Student: The target is the ribosomal silencing factor RsfS from Bacteroidota: MQNKNFIKDVNNDIISKENILKTLYLLKAQEIVSMNMGQLPNSICDFFIIAHGTSSLQVRSIAENLIYELRNHFCYRPHHVEGLQNAEWILIDYGDIVIHLFLESSRRFYDLESLWADTTIEKFDELL

The starting nanobody is: EVQLVESGGGLVQAGGSLRLSCVASGINYSSAYMAWYRQPPGNERDWVATILRGFTYYADSVKGRFTVSRDNAKNTLYLQMNSLEPEDTATYYCWDLEFSIWGQGTLVTVSS

Backbone model:
Amino acid sequence: MQNKNFIKDVNNDIISKENILKTLYLLKAQEIVSMNMGQLPNSICDFFIIAHGTSSLQVRSIAENLIYELRNHFCYRPHHVEGLQNAEWILIDYGDIVIHLFLESSRRFYDLESLWADTTIEKFDELL
Amino acid sequence: EVQLVESGGGLVQAGGSLRLSCVASGINYSSAYMAWYRQPPGNERDWVATILRGFTYYADSVKGRFTVSRDNAKNTLYLQMNSLEPEDTATYYCWDLEFSIWGQGTLVTVSS
Repeated sequence: MQNKNFIKDVNNDIISKENILKTLYLLKAQEIVSMNMGQLPNSICDFFIIAHGTSSLQVRSIAENLIYELRNHFCYRPHHVEGLQNAEWILIDYGDIVIHLFLESSRRFYDLESLWADTTIEKFDELL
Repeated sequence: EVQLVESGGGLVQAGGSLRLSCVASGINYSSAYMAWYRQPPGNERDWVATILRGFTYYADSVKGRFTVSRDNAKNTLYLQMNSLEPEDTATYYCWDLEFSIWGQGTLVTVSS
């Protein structure tokens, strides 16, 4: 009988930004970026990851499949998920990494990337 | 049905203080991400402050003067505004990510 606590303990300390970025890319999320939040004073997390989809249905699908794939392939489980029903802005909280999935128009309106101008922003390019 | 209702706006002299409240109503309401925005007369809506899992973030223009806090038992988000300046004149809106809803706004007018 597998020990679920052992599996959880193994993965709690090693959540990988790269695994999340690659999974988002495979799920067809667009304009995938990461923001280094760990350099901010009293920061809640190490990274924000931001991406969008072109419809609310696609945004919800990306979010649900991301959660599924991260759990099954890496045993990552979110602490909290918000915004799934309307799917204009979905927040998926993995603790050290917080993922923000937007409908494209909502991404432009809220402009989350500009709110933390002091962070290093890195675009994901799977070819590298 | 979830609703956000802002209050506490009004007319205040420059250098003064106001405390805005945003009361959330609805069954089993809880949200990790809430924010304050403001819309100055004739301008676009600007971000003011965010609370996420109890951690707070502020726009540069209000940092050190404004404090956001939350009382989960009362389903209330607060914005304490100190050292108010005429440039802080705006309608202030509360926003909730979980339900993607805005409050109706509360007007703050800072006179010189």

All structures and outcomes here are computed predictions, not measurements.

Numbering each chain sequentially, what do the nanobody mutations R53A and L97I do?

Tutor: The design ranks far lower than the start. Binder R53, in CDR2, forms a salt bridge with target D93 and hydrogen bonds to the backbone of target I44 and G95, which alanine's side chain cannot do. Binder L97, in CDR3, rests against target E82, W89 and L91, where isoleucine's earlier branching may fit poorly. No reliable complex emerges, and either mutation could be responsible.

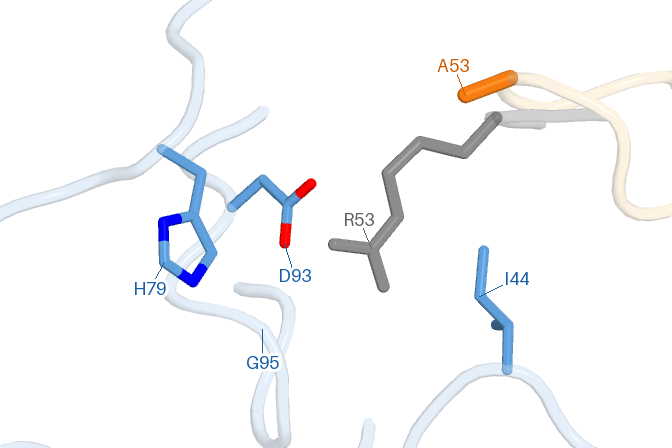
R53A overlaid on the earlier pose, with the old side chain gray, the new one orange, and target I44, H79, D93 and G95 blue. Throughout, dashed lines are the polar contacts of just the one model drawn; only those that persist from model to model count as bonds in the text.

Student: What about F55L with T56I, in CDR2?

Tutor: This is predicted to bind worse. Binder F55 lies against target loop residues S43 and I44, while binder T56 has no consistent contact. Leucine may cover that loop less well, but its placement is uncertain.

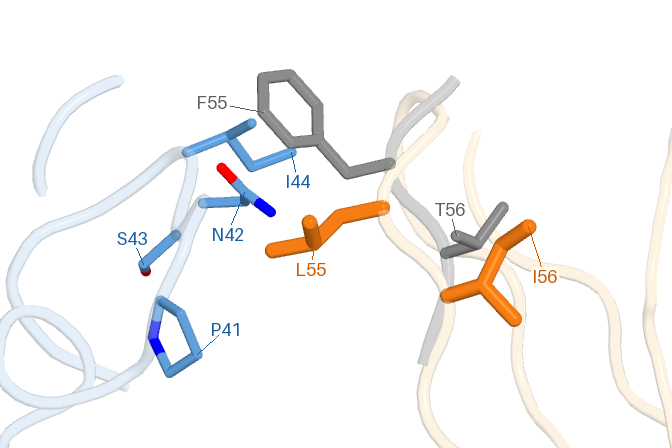
F55L and T56I with target P41, N42, S43 and I44.

Student: And W95M with F99L, in CDR3?

Tutor: It ranks far lower, so the start remains the incumbent. Binder W95 meets target Y110, and binder F99 hydrogen bonds through its backbone to target N86. Removing both aromatic side chains may cost packing or loop support, though there is no dependable pose to check.

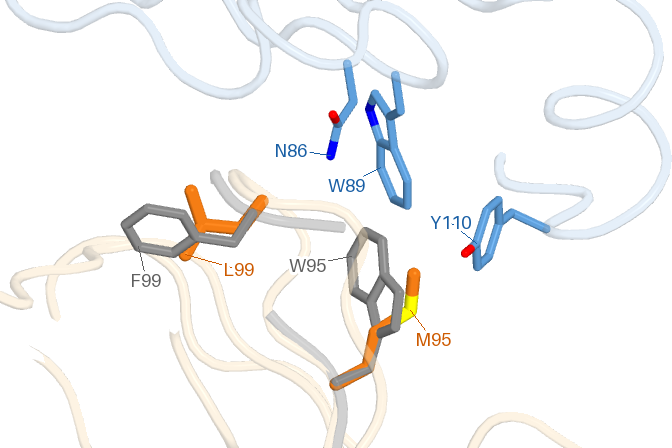
W95M and F99L overlaid on the earlier pose, with target N86, W89 and Y110.

Student: How do N28T and Y57R fare?

Tutor: The design is predicted to bind better and becomes the incumbent, carrying both forward. In CDR2, Y57 leans on target W116. Arginine keeps that contact, adds a hydrogen bond to the backbone of target L115, and forms a salt bridge with target D118. Its long stem and charged tip suit a hydrophobic patch with an acidic edge. Binder F55 also gains contacts with target L40 and W116. Position 28 in CDR1 has no steady contact before or after, so Y57R is the likelier contributor, although it is not isolated.

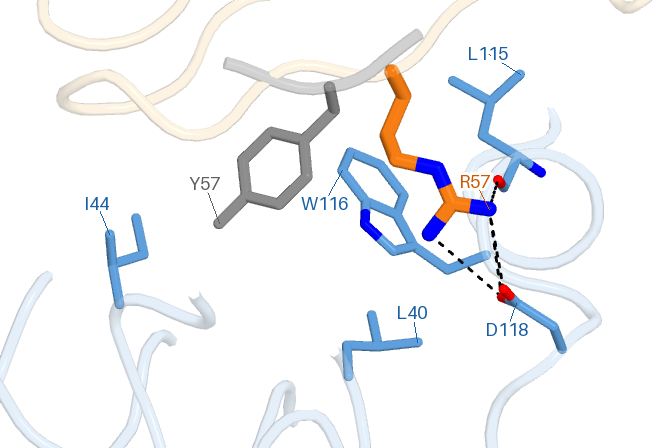
Y57R with target L40, I44, L115, W116 and D118.

Student: What happens with Y33L and R57N?

Tutor: They rank lower than the new incumbent. In CDR1, leucine keeps Y33's contacts with target W89 and L91 but no longer reaches L112. Binder N57 still engages target L115 and W116 but loses the salt bridge to D118. Both reach and charge plausibly matter.

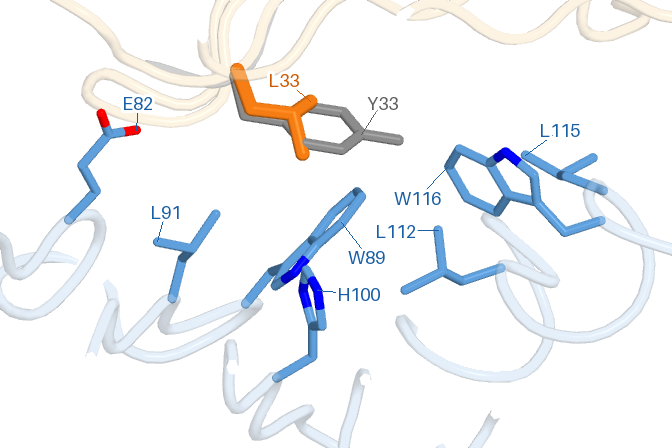
Y33L with target E82, W89, L91 and L112.

Student: Suppose Y33L comes with L97N instead?

Tutor: Then the design ranks far lower. Binder Y33 and L97 both cover target W89 and L91. Shrinking one and making the other polar probably leaves that hydrophobic strand surface poorly matched, though the new contacts are unresolved.

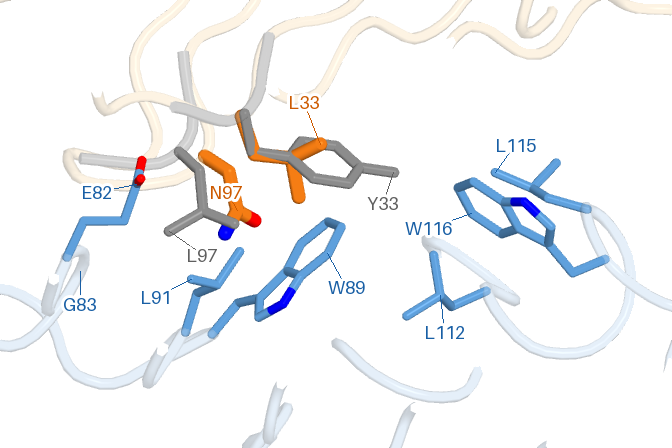
Y33L and L97N overlaid on the earlier pose, with target E82, W89, L91 and L112.

Student: And L97N with F99Y?

Tutor: It is predicted to bind much worse, with no trustworthy pose. Tyrosine could in principle keep binder F99's backbone bond to target N86. Asparagine at binder 97 is more suspect, since burying an amide against target W89 and L91 would be costly.

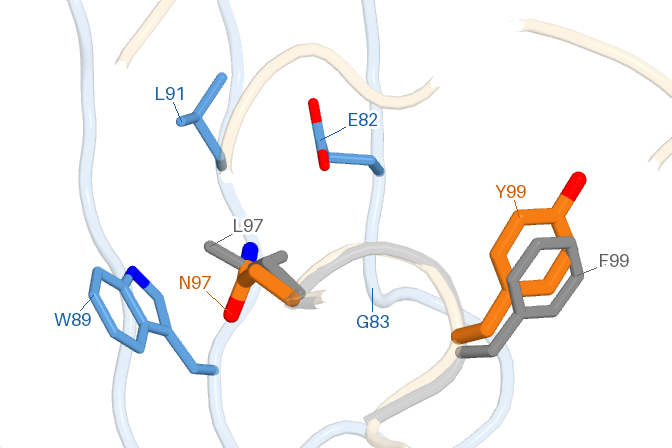
L97N and F99Y overlaid on the earlier pose, with target E82, G83, W89 and L91.

Student: What about R57N with L97N?

Tutor: This pair ranks far lower too. It removes both the charge that pairs with target D118 and the leucine that covers target W89 and L91. Where the asparagines would sit is unclear.

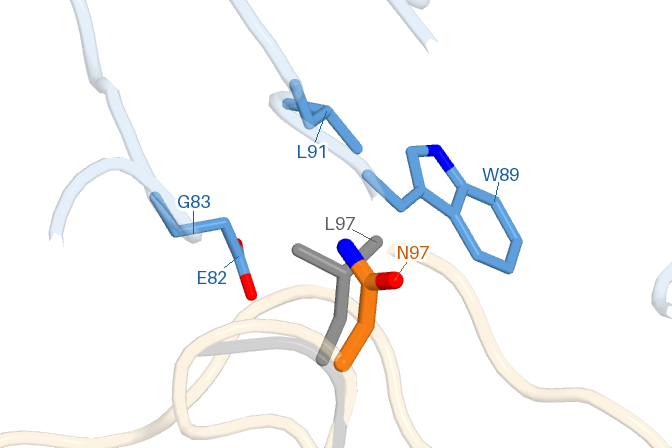
L97N overlaid on the earlier pose, with target E82, G83, W89 and L91.

Student: What do S30N and R57D do?

Tutor: The nanobody is predicted to bind far worse and cannot be placed reliably. Its S30, in CDR1, only grazes target H80. Aspartate at binder 57 would put a negative charge near target D118, possibly turning attraction into repulsion.

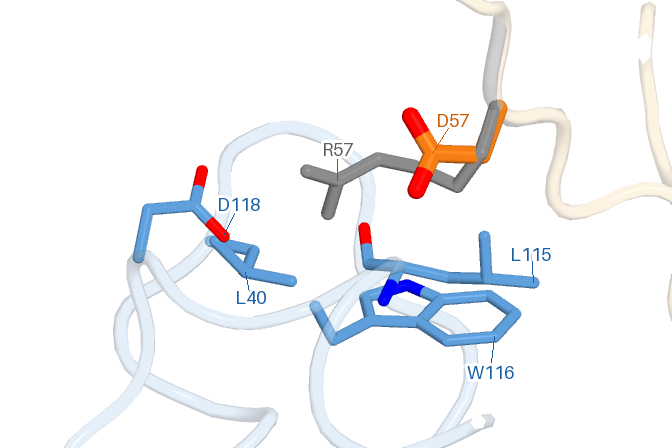
R57D overlaid on the earlier pose, with target L40, L115, W116 and D118.

Student: How about F55Q with W95I?

Tutor: That ranks much lower. The incumbent's F55 contacts target L40, N42, S43, I44 and W116, and its W95 meets target Y110. Polar glutamine and smaller isoleucine may weaken both patches, but no clear pose shows how.

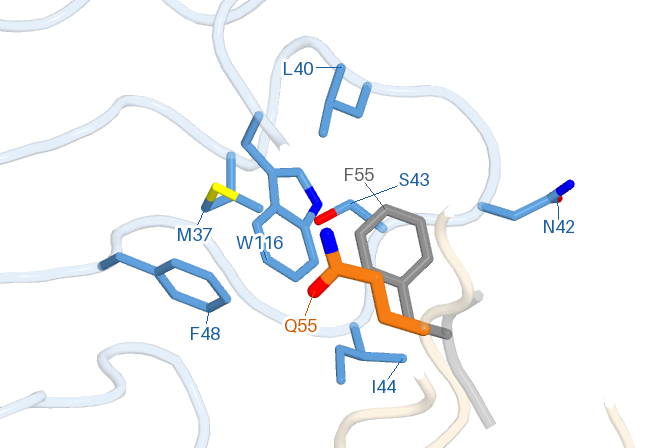
F55Q overlaid on the earlier pose, with target L40, N42, S43, I44 and W116.

Student: And A32N with Y33G, in CDR1?

Tutor: Predicted binding is far worse. Binder A32 makes a backbone hydrogen bond to target E82, while binder Y33 covers target W89, L91 and L112. Glycine removes the ring and may loosen the neighboring backbone, though the resulting geometry is uncertain.

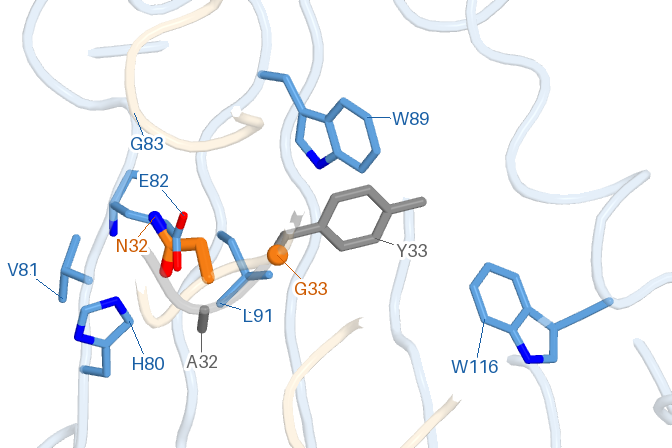
Y33G and A32N overlaid on the earlier pose, with target H80, E82, W89 and L91.

Student: What comes of R57K with L97N?

Tutor: It ranks far lower, without a settled pose. Lysine retains a positive charge that could pair with target D118, but the leucine against target W89 and L91 is gone. Every design containing L97N falls far, whatever its partner, which suggests that binder 97 needs a hydrophobic side chain.

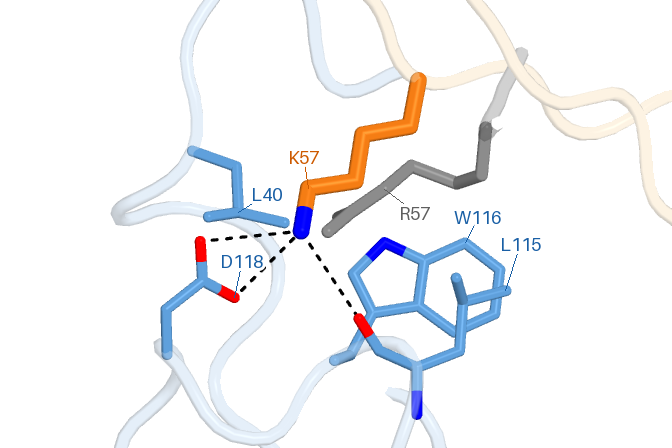
R57K with target L40, L115, W116 and D118.

Student: What about A32K and E98H?

Tutor: The design ranks about the same, and the incumbent stays. Binder K32 keeps the backbone bond to target E82 and adds packing against H80 and E82. In CDR3, H98 removes a negative charge close to target E82 while still touching it and bonding to target G83. However, binder F99 loses its bond to target N86, so gains and losses may cancel.

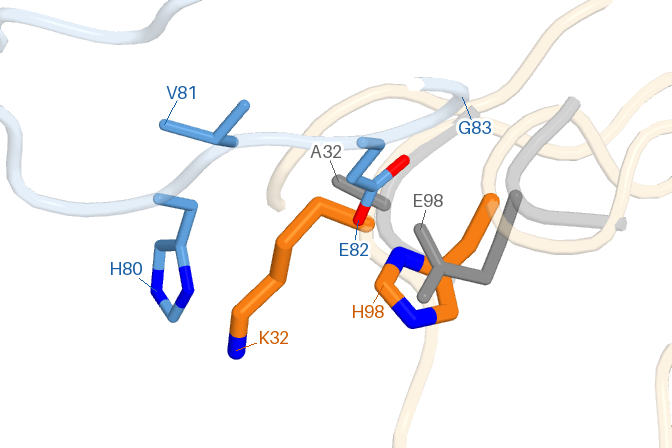
E98H and A32K with target H80, V81, E82 and G83.

Student: And S31V with R53K?

Tutor: These are predicted to bind much worse, and the complex is poorly defined. Valine lacks the hydroxyl with which binder S31 can bond to target E82. Lysine keeps binder R53's charge but may not reproduce its network with target D93, I44 and G95. Either loss could matter.

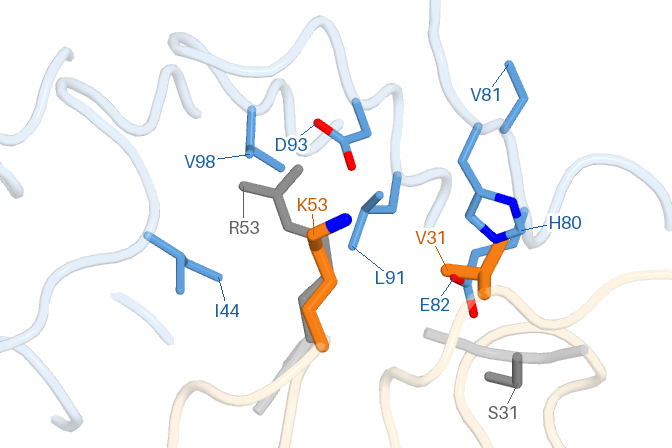
R53K and S31V overlaid on the earlier pose, with target I44, H80, E82 and D93.

Student: How do F55M and F99Y fare?

Tutor: They rank higher, and both enter the incumbent. Binder M55 gives up target L40, N42 and S43, keeps I44 and W116, and reaches M37 and F48. Flexible methionine may fit this hydrophobic group better than a rigid ring. Binder Y99 only brushes target N86, where F99 makes a backbone bond, so its contacts explain no gain. The two effects are not separated.

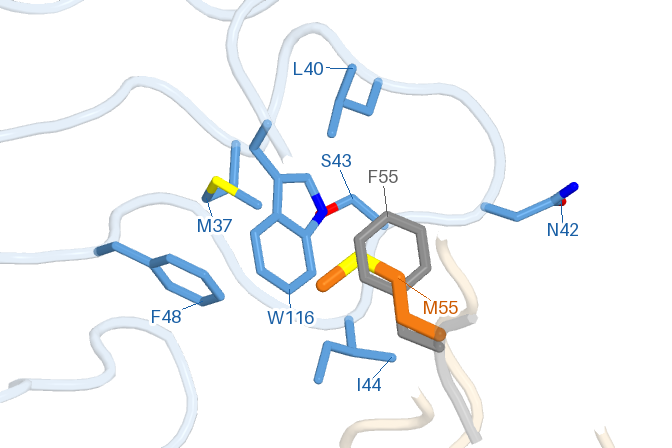
F55M with target M37, L40, N42, S43, I44, F48 and W116.

Student: What happens with L52P and Y99W?

Tutor: The design ranks far lower and has no convincing placement. Binder L52 sits against target I44 and F48, and proline could lose that packing and distort CDR2. Binder Y99 hardly contacts target N86, though bulkier tryptophan might disturb CDR3.

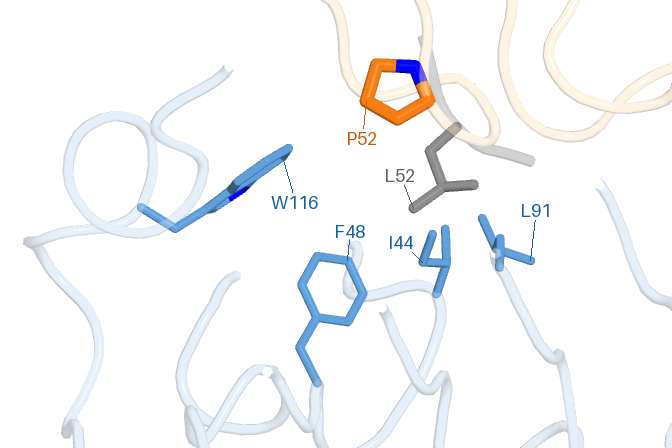
L52P with target I44, F48, L91 and W116.

Student: And A32L with S100G?

Tutor: This design is predicted to bind better, and both mutations are kept. Binder L32 preserves the backbone bond to target E82 and extends to H80 and D93, perhaps filling space that alanine leaves open. In CDR3, G100 retains little of serine's contact with target N86. Elsewhere, binder Y33 gains a backbone bond to target E82, binder M55 picks up target S43, and binder L52 loses target I44. Added packing or a more flexible CDR3 could contribute.

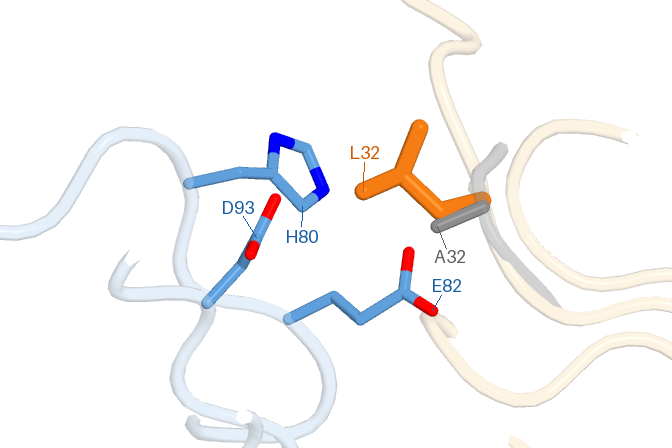
A32L with target H80, E82 and D93.

Student: Which design is best overall?

Tutor: This incumbent, carrying N28T, A32L, F55M, Y57R, F99Y and S100G. It ranks far higher than the start, with moderate confidence in its predicted interface. Its sequence is: EVQLVESGGGLVQAGGSLRLSCVASGITYSSLYMAWYRQPPGNERDWVATILRGMTRYADSVKGRFTVSRDNAKNTLYLQMNSLEPEDTATYYCWDLEYGIWGQGTLVTVSS

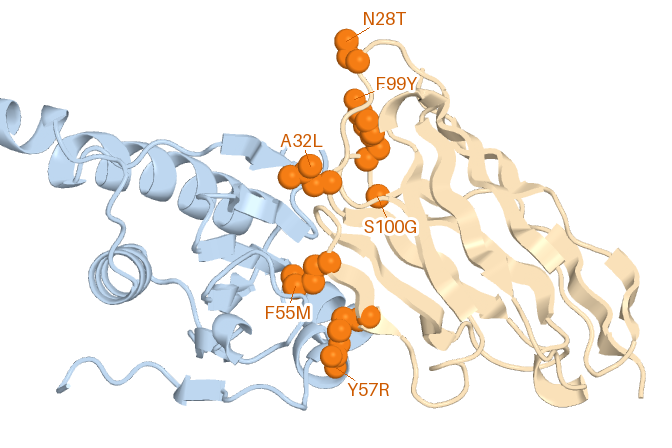
The final complex, with the target pale blue, the binder pale orange, and side chains that differ from the start as orange spheres.

Student: What does this target want from a binder?

Tutor: The predictions favor a hydrophobic center, with binder Y33 and L97 over target W89 and L91, binder W95 against target W89 and Y110, binder L52 on target F48, and framework W47 on target L115. They also favor flexible methionine at binder 55, among target M37, I44, F48 and W116, and leucine at binder 32, beside target H80.

Around that center, they favor partners for the target's acids: arginines at binder 53 and 57 for target D93 and D118, and hydrogen bonds from binder S31 and the CDR1 backbone to target E82.

They disfavor designs with polar residues at binder 55 or 97, smaller ones at 33 or 95, proline at 52, or either arginine replaced, notably by an acid at 57. Because the mutations come in pairs, each single-position preference remains an inference.